# Interface variants of a minibinder against a DUF1659 domain-containing protein

The target was a DUF1659 domain-containing protein from Lactobacillales.

Target sequence: MDEAKKLHAETSERKVKYDVALDDGKTKTYTLSKINVNLSYEDMDFLVRKIAKLQDVGEVTAIYEVQMNMIH

Starting binder sequence: NLLLRKAIRRAKKFIIINLVDLFKKYNIDVPYADKMINEVEEFSSEDILKVFDVLLKKYEGSKEKQKKIKEAREEIKELLEFLEKLKNQ

The two are predicted to dock like this:
Amino acid sequence: MDEAKKLHAETSERKVKYDVALDDGKTKTYTLSKINVNLSYEDMDFLVRKIAKLQDVGEVTAIYEVQMNMIH
Amino acid sequence: NLLLRKAIRRAKKFIIINLVDLFKKYNIDVPYADKMINEVEEFSSEDILKVFDVLLKKYEGSKEKQKKIKEAREEIKELLEFLEKLKNQ
Repeated sequence: MDEAKKLHAETSERKVKYDVALDDGKTKTYTLSKINVNLSYEDMDFLVRKIAKLQDVGEVTAIYEVQMNMIH
Repeated sequence: NLLLRKAIRRAKKFIIINLVDLFKKYNIDVPYADKMINEVEEFSSEDILKVFDVLLKKYEGSKEKQKKIKEAREEIKELLEFLEKLKNQ
């Protein structure tokens, strides 16, 4: 009877963030915001590591997929 | 398909911007940098990679800069191949 009131989640934003270990032992987090394509996790890992190497910022220690889901 | 082409264009521009920024740190002057960034659609992968041939000749007197240019060329080549793969899906 109340199935019309079910809530759903819709992804409104997806981004990739990554952590880099700096020379001083601290961690800095970057956002990969320019590539808005549906990537596999393997492609995401490849891309992040290549970008970090090109940026010459240090070793990638973590990669995150961050989603904003709208509930409605 | 139009959304994919726009995403690939933005990614290619981003890659070139990061290359230029990296080379600024090592005092390597990238020819055609502004044009490649602003008119990225006019530059094929081959055109972009040919820039490295110009740089290798210009900086043939610096072993350190030669090394940086060769390393960056390989990274850019792999990134451009990755983008081509995405474009063809």

All structures and binding effects described here, however plausible, were computed rather than measured.

## 1. A11F

The A11F swap left predicted binding about the same. In binder helix 1, Ala11 rested against target Ile35, and Phe11 also reached target Leu47. The added hydrophobic contact brought no clear benefit, so the starting binder remained the parent sequence.

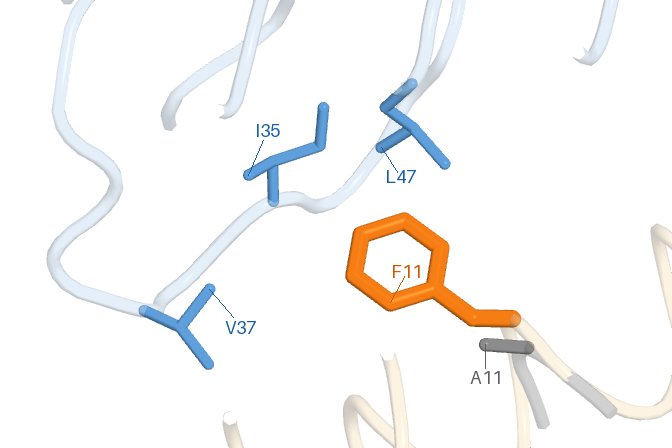
A11F near target Ile35, Val37 and Leu47, with the old side chain gray, the new one orange and target residues blue. Here and below, any dashes link polar atoms that lie close in one sampled model; only those that persist from model to model count as bonds in the text.

## 2. R10Y

The predicted effect of R10Y was neutral, and the swap was not kept. Arg10 in helix 1 only grazed target Lys34 and Asn36, whereas Tyr10 lay against Leu32 and Lys34. Contacts farther along the helix were both gained and lost, perhaps evening out.

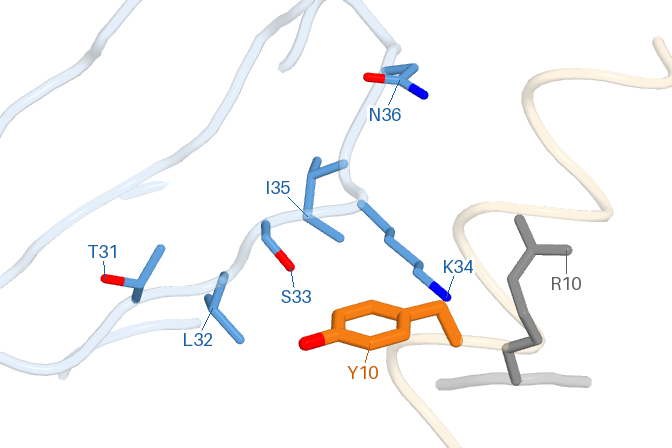
R10Y beside the target segment from Thr31 to Asn36.

## 3. L19S/E78W

L19S/E78W produced a large predicted loss. Leu19 in helix 1 had lightly touched target Leu54, while Glu78 in helix 4 had formed a salt bridge with target Lys50. The new complex could not be modelled reliably. Tryptophan cannot supply that charge pair, but either swap could have contributed.

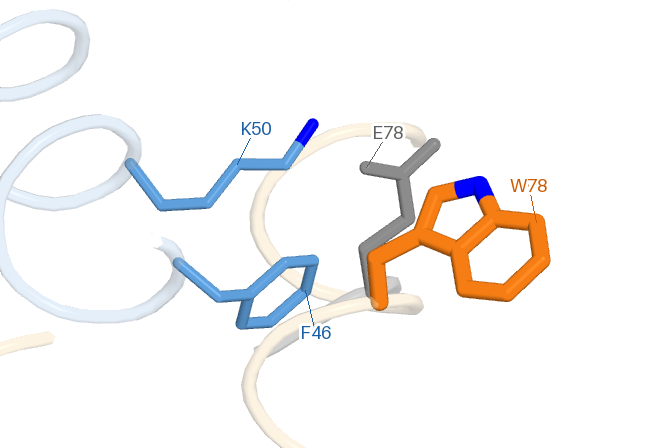
E78W with target Phe46 and Lys50.

## 4. L79F

The L79F design was predicted to bind worse. Leu79 in helix 4 had fitted against target Lys50 and Ile51. A rigid ring may be too bulky there, although the binder's new placement was too uncertain to show this.

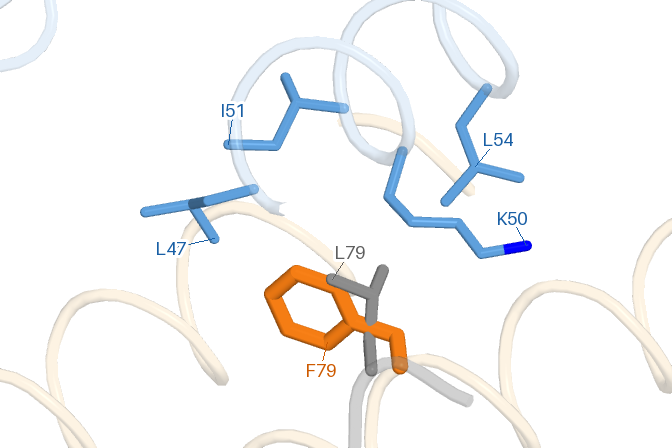
L79F among target Leu47, Lys50, Ile51 and Leu54.

## 5. E78I

E78I made a poorer predicted binder. No dependable binding arrangement emerged, but isoleucine lacks the carboxylate that had paired Glu78 with target Lys50, suggesting that the charge mattered.

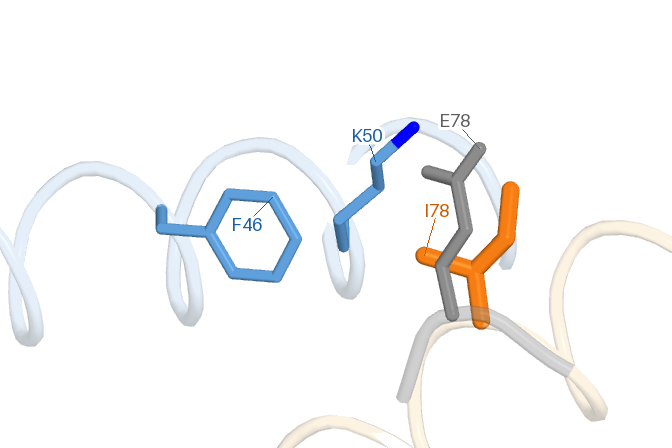
E78I next to target Phe46 and Lys50.

## 6. L22Y

With L22Y, the design was less likely to bind, by the model. Leu22 in helix 1 had contacted target Leu54 and Asp56. The contacts of Tyr22 could not be assigned with confidence; its larger, more polar side chain may have suited the spot less well.

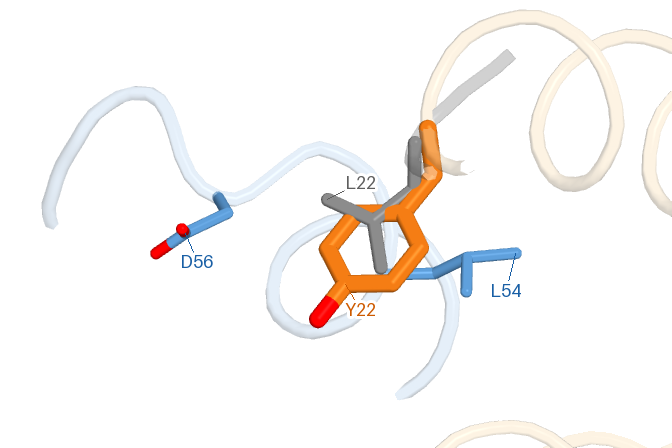
L22Y with target Leu54 and Asp56.

## 7. K25T

The predicted effect of K25T was negative. Lys25 in helix 1 had only brushed target Gln55 and Asp56, and the threonine design gave no trustworthy complex. Such faint contacts did not explain the loss. The parent sequence was still the starting binder.

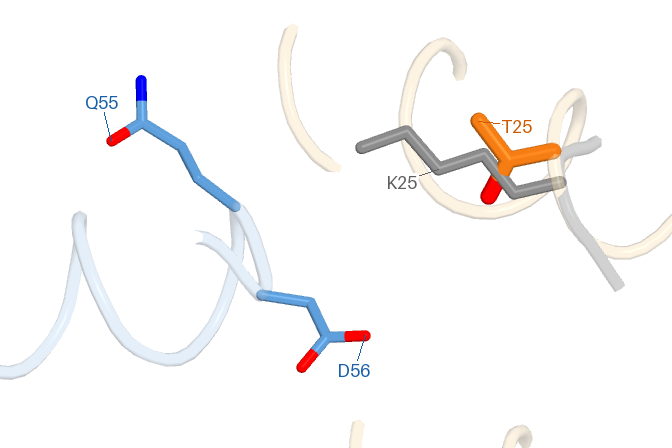
K25T near target Gln55 and Asp56.

## 8. K25R

K25R produced a large predicted gain. Where lysine had made only glancing contact, Arg25 hydrogen-bonded to the backbone of target Gln55 and Asp56, at the transition from a helix to a loop. Its long reach and multiple hydrogen-bond donors probably suited these backbone carbonyls better than lysine or threonine did.

Other contacts shifted too: binder Ile15 met target Ile51, for example, while binder Ala11 left target Ile35. This design became the parent sequence.

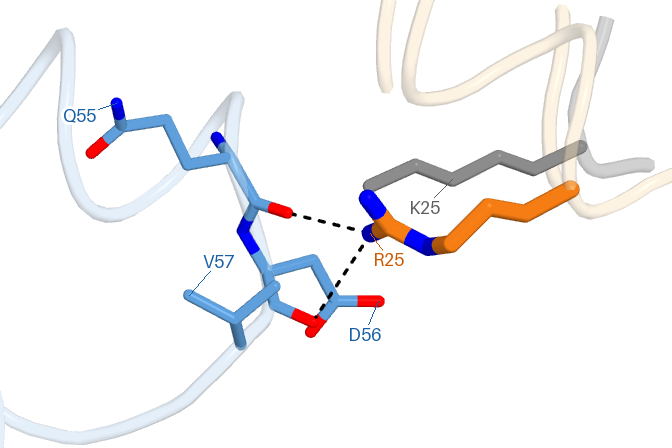
K25R alongside target Gln55, Asp56 and Val57.

## 9. Y26N/L79Y

Y26N/L79Y was predicted to bind far worse than the new parent sequence. In helix 1, Tyr26 had skimmed target Asp56, and Asn26 made no lasting contact. Tyr79 touched target Leu47 and Ile51, where leucine had touched Lys50 and Ile51. As with L79F, the ring may have fitted poorly, although its effect was not isolated.

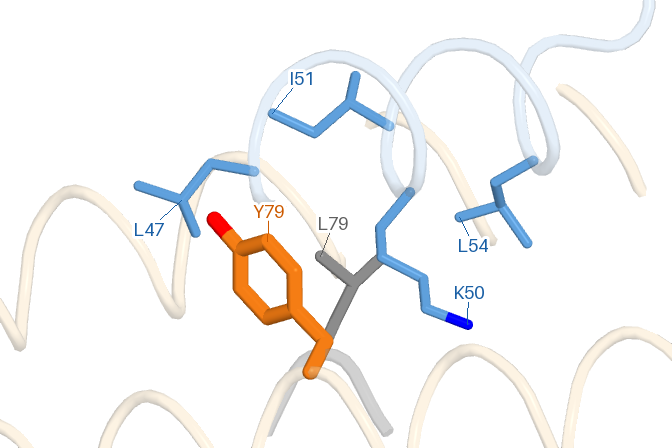
L79Y among target Leu47, Lys50, Ile51 and Leu54.

## 10. A7I/R10I

The helix 1 pair A7I/R10I gave a much poorer predicted binder. Ala7 had scarcely reached the target, whereas Ile7 sat against its Ile35 and Val37. Ile10 removed a like-charge encounter with target Lys34 but gave up the packing that Arg10 had made there. Binder Leu4 and Ile15 also lost target Val37 and Ile51, respectively, so the helix may have sat less snugly overall.

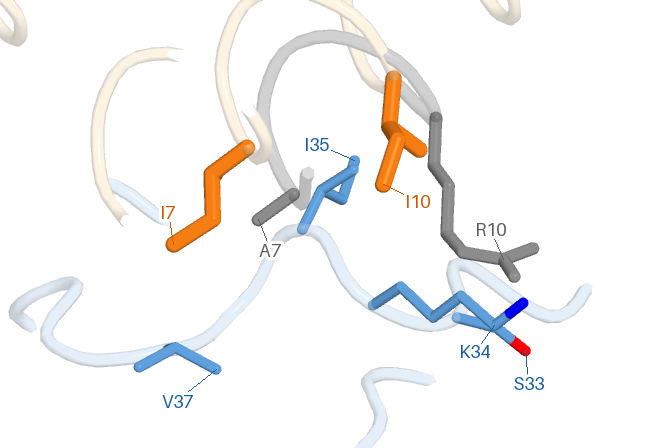
A7I/R10I with target Ser33, Lys34, Ile35 and Val37.

## 11. E78Y

A large predicted loss followed E78Y. Tyr78 still lay against target Lys50, but the salt bridge was gone. Together with E78I, this suggested that packing could not substitute for a negative charge at this position.

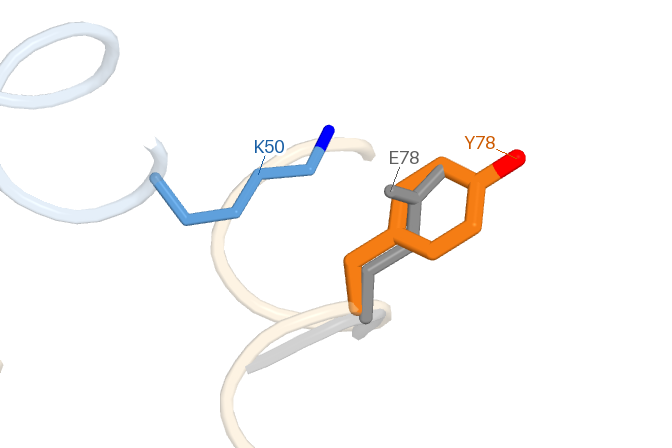
E78Y beside target Lys50.

## 12. L3R/F14Q

By the model, the L3R/F14Q design was far less likely to bind. In helix 1, Leu3 had grazed target Asn36 and Val37, while Arg3 hydrogen-bonded to the backbone of target Ser12. Phe14 had covered target Leu32 and Ile51, but Gln14 held no stable contact, and binder Asn18 lost its hydrogen bond to target Gln55. Uncovering the hydrophobic patch was a plausible cause, though neither swap was tested alone.

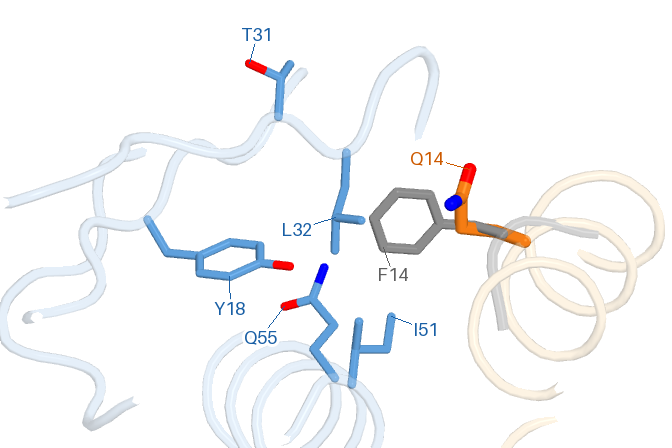
F14Q with target Tyr18, Thr31, Leu32, Ile51 and Gln55.

## 13. E75I

The E75I design was predicted to bind better. Glu75 in helix 4 had formed salt bridges with target Lys50 and Lys53. Ile75 gave these up, stayed against Lys53 and reached target Leu54. Nonpolar contact with that leucine apparently outweighed the charge pairs, and binder Glu78 still bridged to Lys50. E75I joined K25R in the parent sequence.

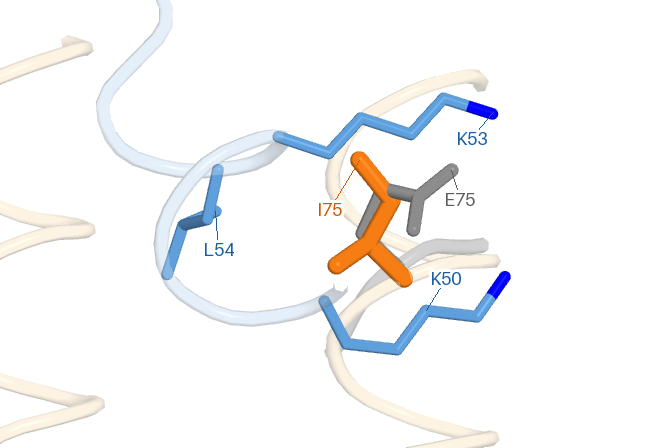
E75I near target Lys50, Lys53 and Leu54.

## 14. F82M

F82M resulted in a predicted loss. In helix 4, both Phe82 and Met82 contacted target Asp43, Phe46 and Leu47, so a change of partners could not account for it. A flat, rigid ring may cover this surface better than a flexible chain.

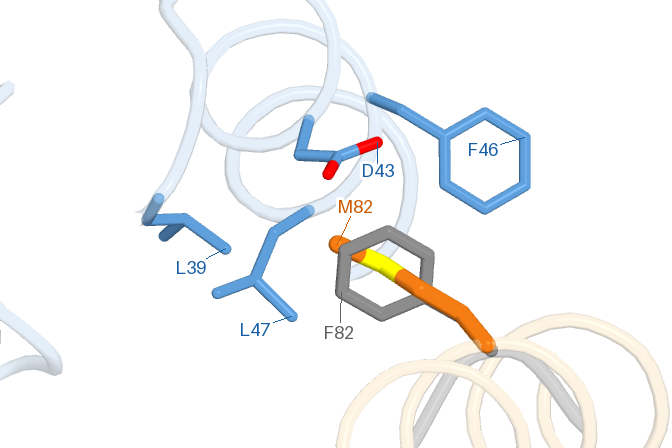
F82M among target Leu39, Asp43, Phe46 and Leu47.

## 15. L22Y/E78M

For L22Y/E78M, the predicted effect was strongly negative. Tyr22 kept the leucine's contact with target Leu54 and added Asp56, while Met78 replaced the salt bridge to target Lys50 with packing alone. Binder Lys68 also lost its salt bridge to Asp56, and binder Ile76 its contact with Leu54. Earlier single swaps at both positions had been unfavorable, so both changes may have contributed.

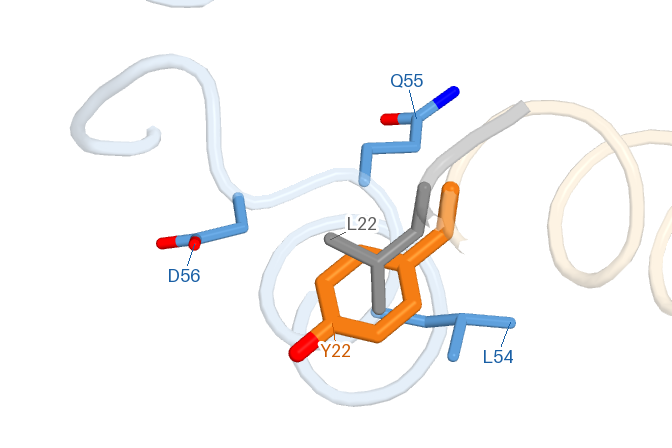
L22Y beside target Leu54, Gln55 and Asp56.

## 16. N18Q

Predicted binding was essentially unchanged by N18Q. Both amides in this helix 1 position lay against target Gln55 and hydrogen-bonded to it, suggesting that either length served. Binder Phe14 gained contact with target Tyr30, but the parent sequence kept Asn18.

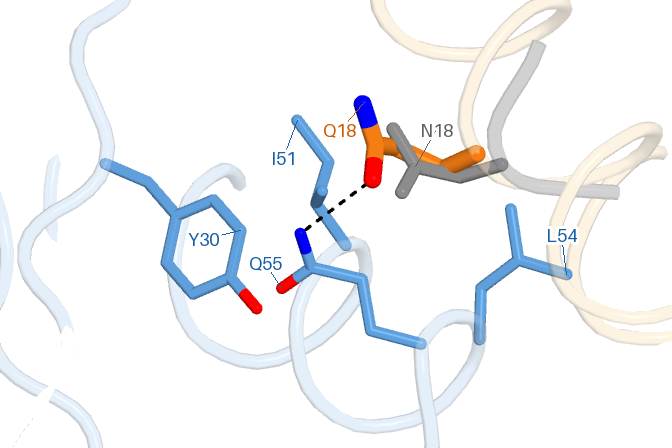
N18Q with target Tyr30, Ile51, Leu54 and Gln55.

## 17. L3E/A11I

L3E/A11I yielded a better predicted binder, and both swaps were kept. Glu3 hydrogen-bonded to target Asn36, a loop residue that Leu3 had hardly touched. Ile11 settled against target Ile35 and Leu47, where Ala11 had lacked a persistent contact. Either swap could have supplied the gain; Phe11 had reached the same two residues without benefit in the starting binder.

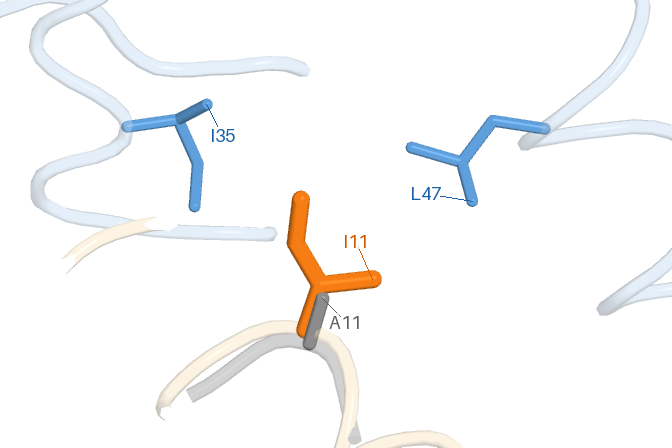
A11I next to target Ile35 and Leu47.

## Final design and interface preferences

The best design carried L3E/A11I/K25R/E75I and was predicted to bind far better than the starting binder.

Final sequence: NLELRKAIRRIKKFIIINLVDLFKRYNIDVPYADKMINEVEEFSSEDILKVFDVLLKKYEGSKEKQKKIKEAREIIKELLEFLEKLKNQ

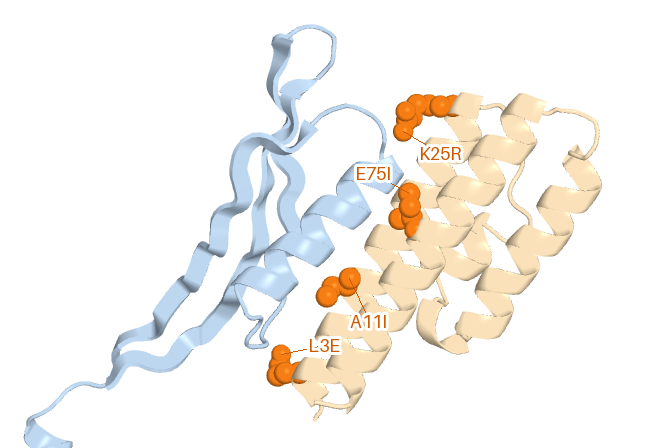
The final complex, with the target pale blue, the binder pale orange and side chains that differ from the start as orange spheres.

The predictions favored a hydrophobic face built from binder helices 1 and 4. It placed aromatic Phe14 against target Tyr30, Leu32 and Ile51, and Phe82 against target Phe46 and Leu47. Aliphatic side chains suited positions 22 and 75 at target Leu54, and position 79 at target Lys50 and Ile51.

Around that face, the predictions favored binder Arg25 for the backbone of target Gln55 and Asp56, and Glu78 for target Lys50, with either amide at position 18 for Gln55. Binder Glu3 and Ile11 were favored as a pair along the target loop containing Ile35 and Asn36. The modelled results argued against uncharged replacements for Glu78, aromatic rings at 22 or 79, threonine at 25 and methionine at 82, and, on the weaker evidence of a double swap, glutamine at 14.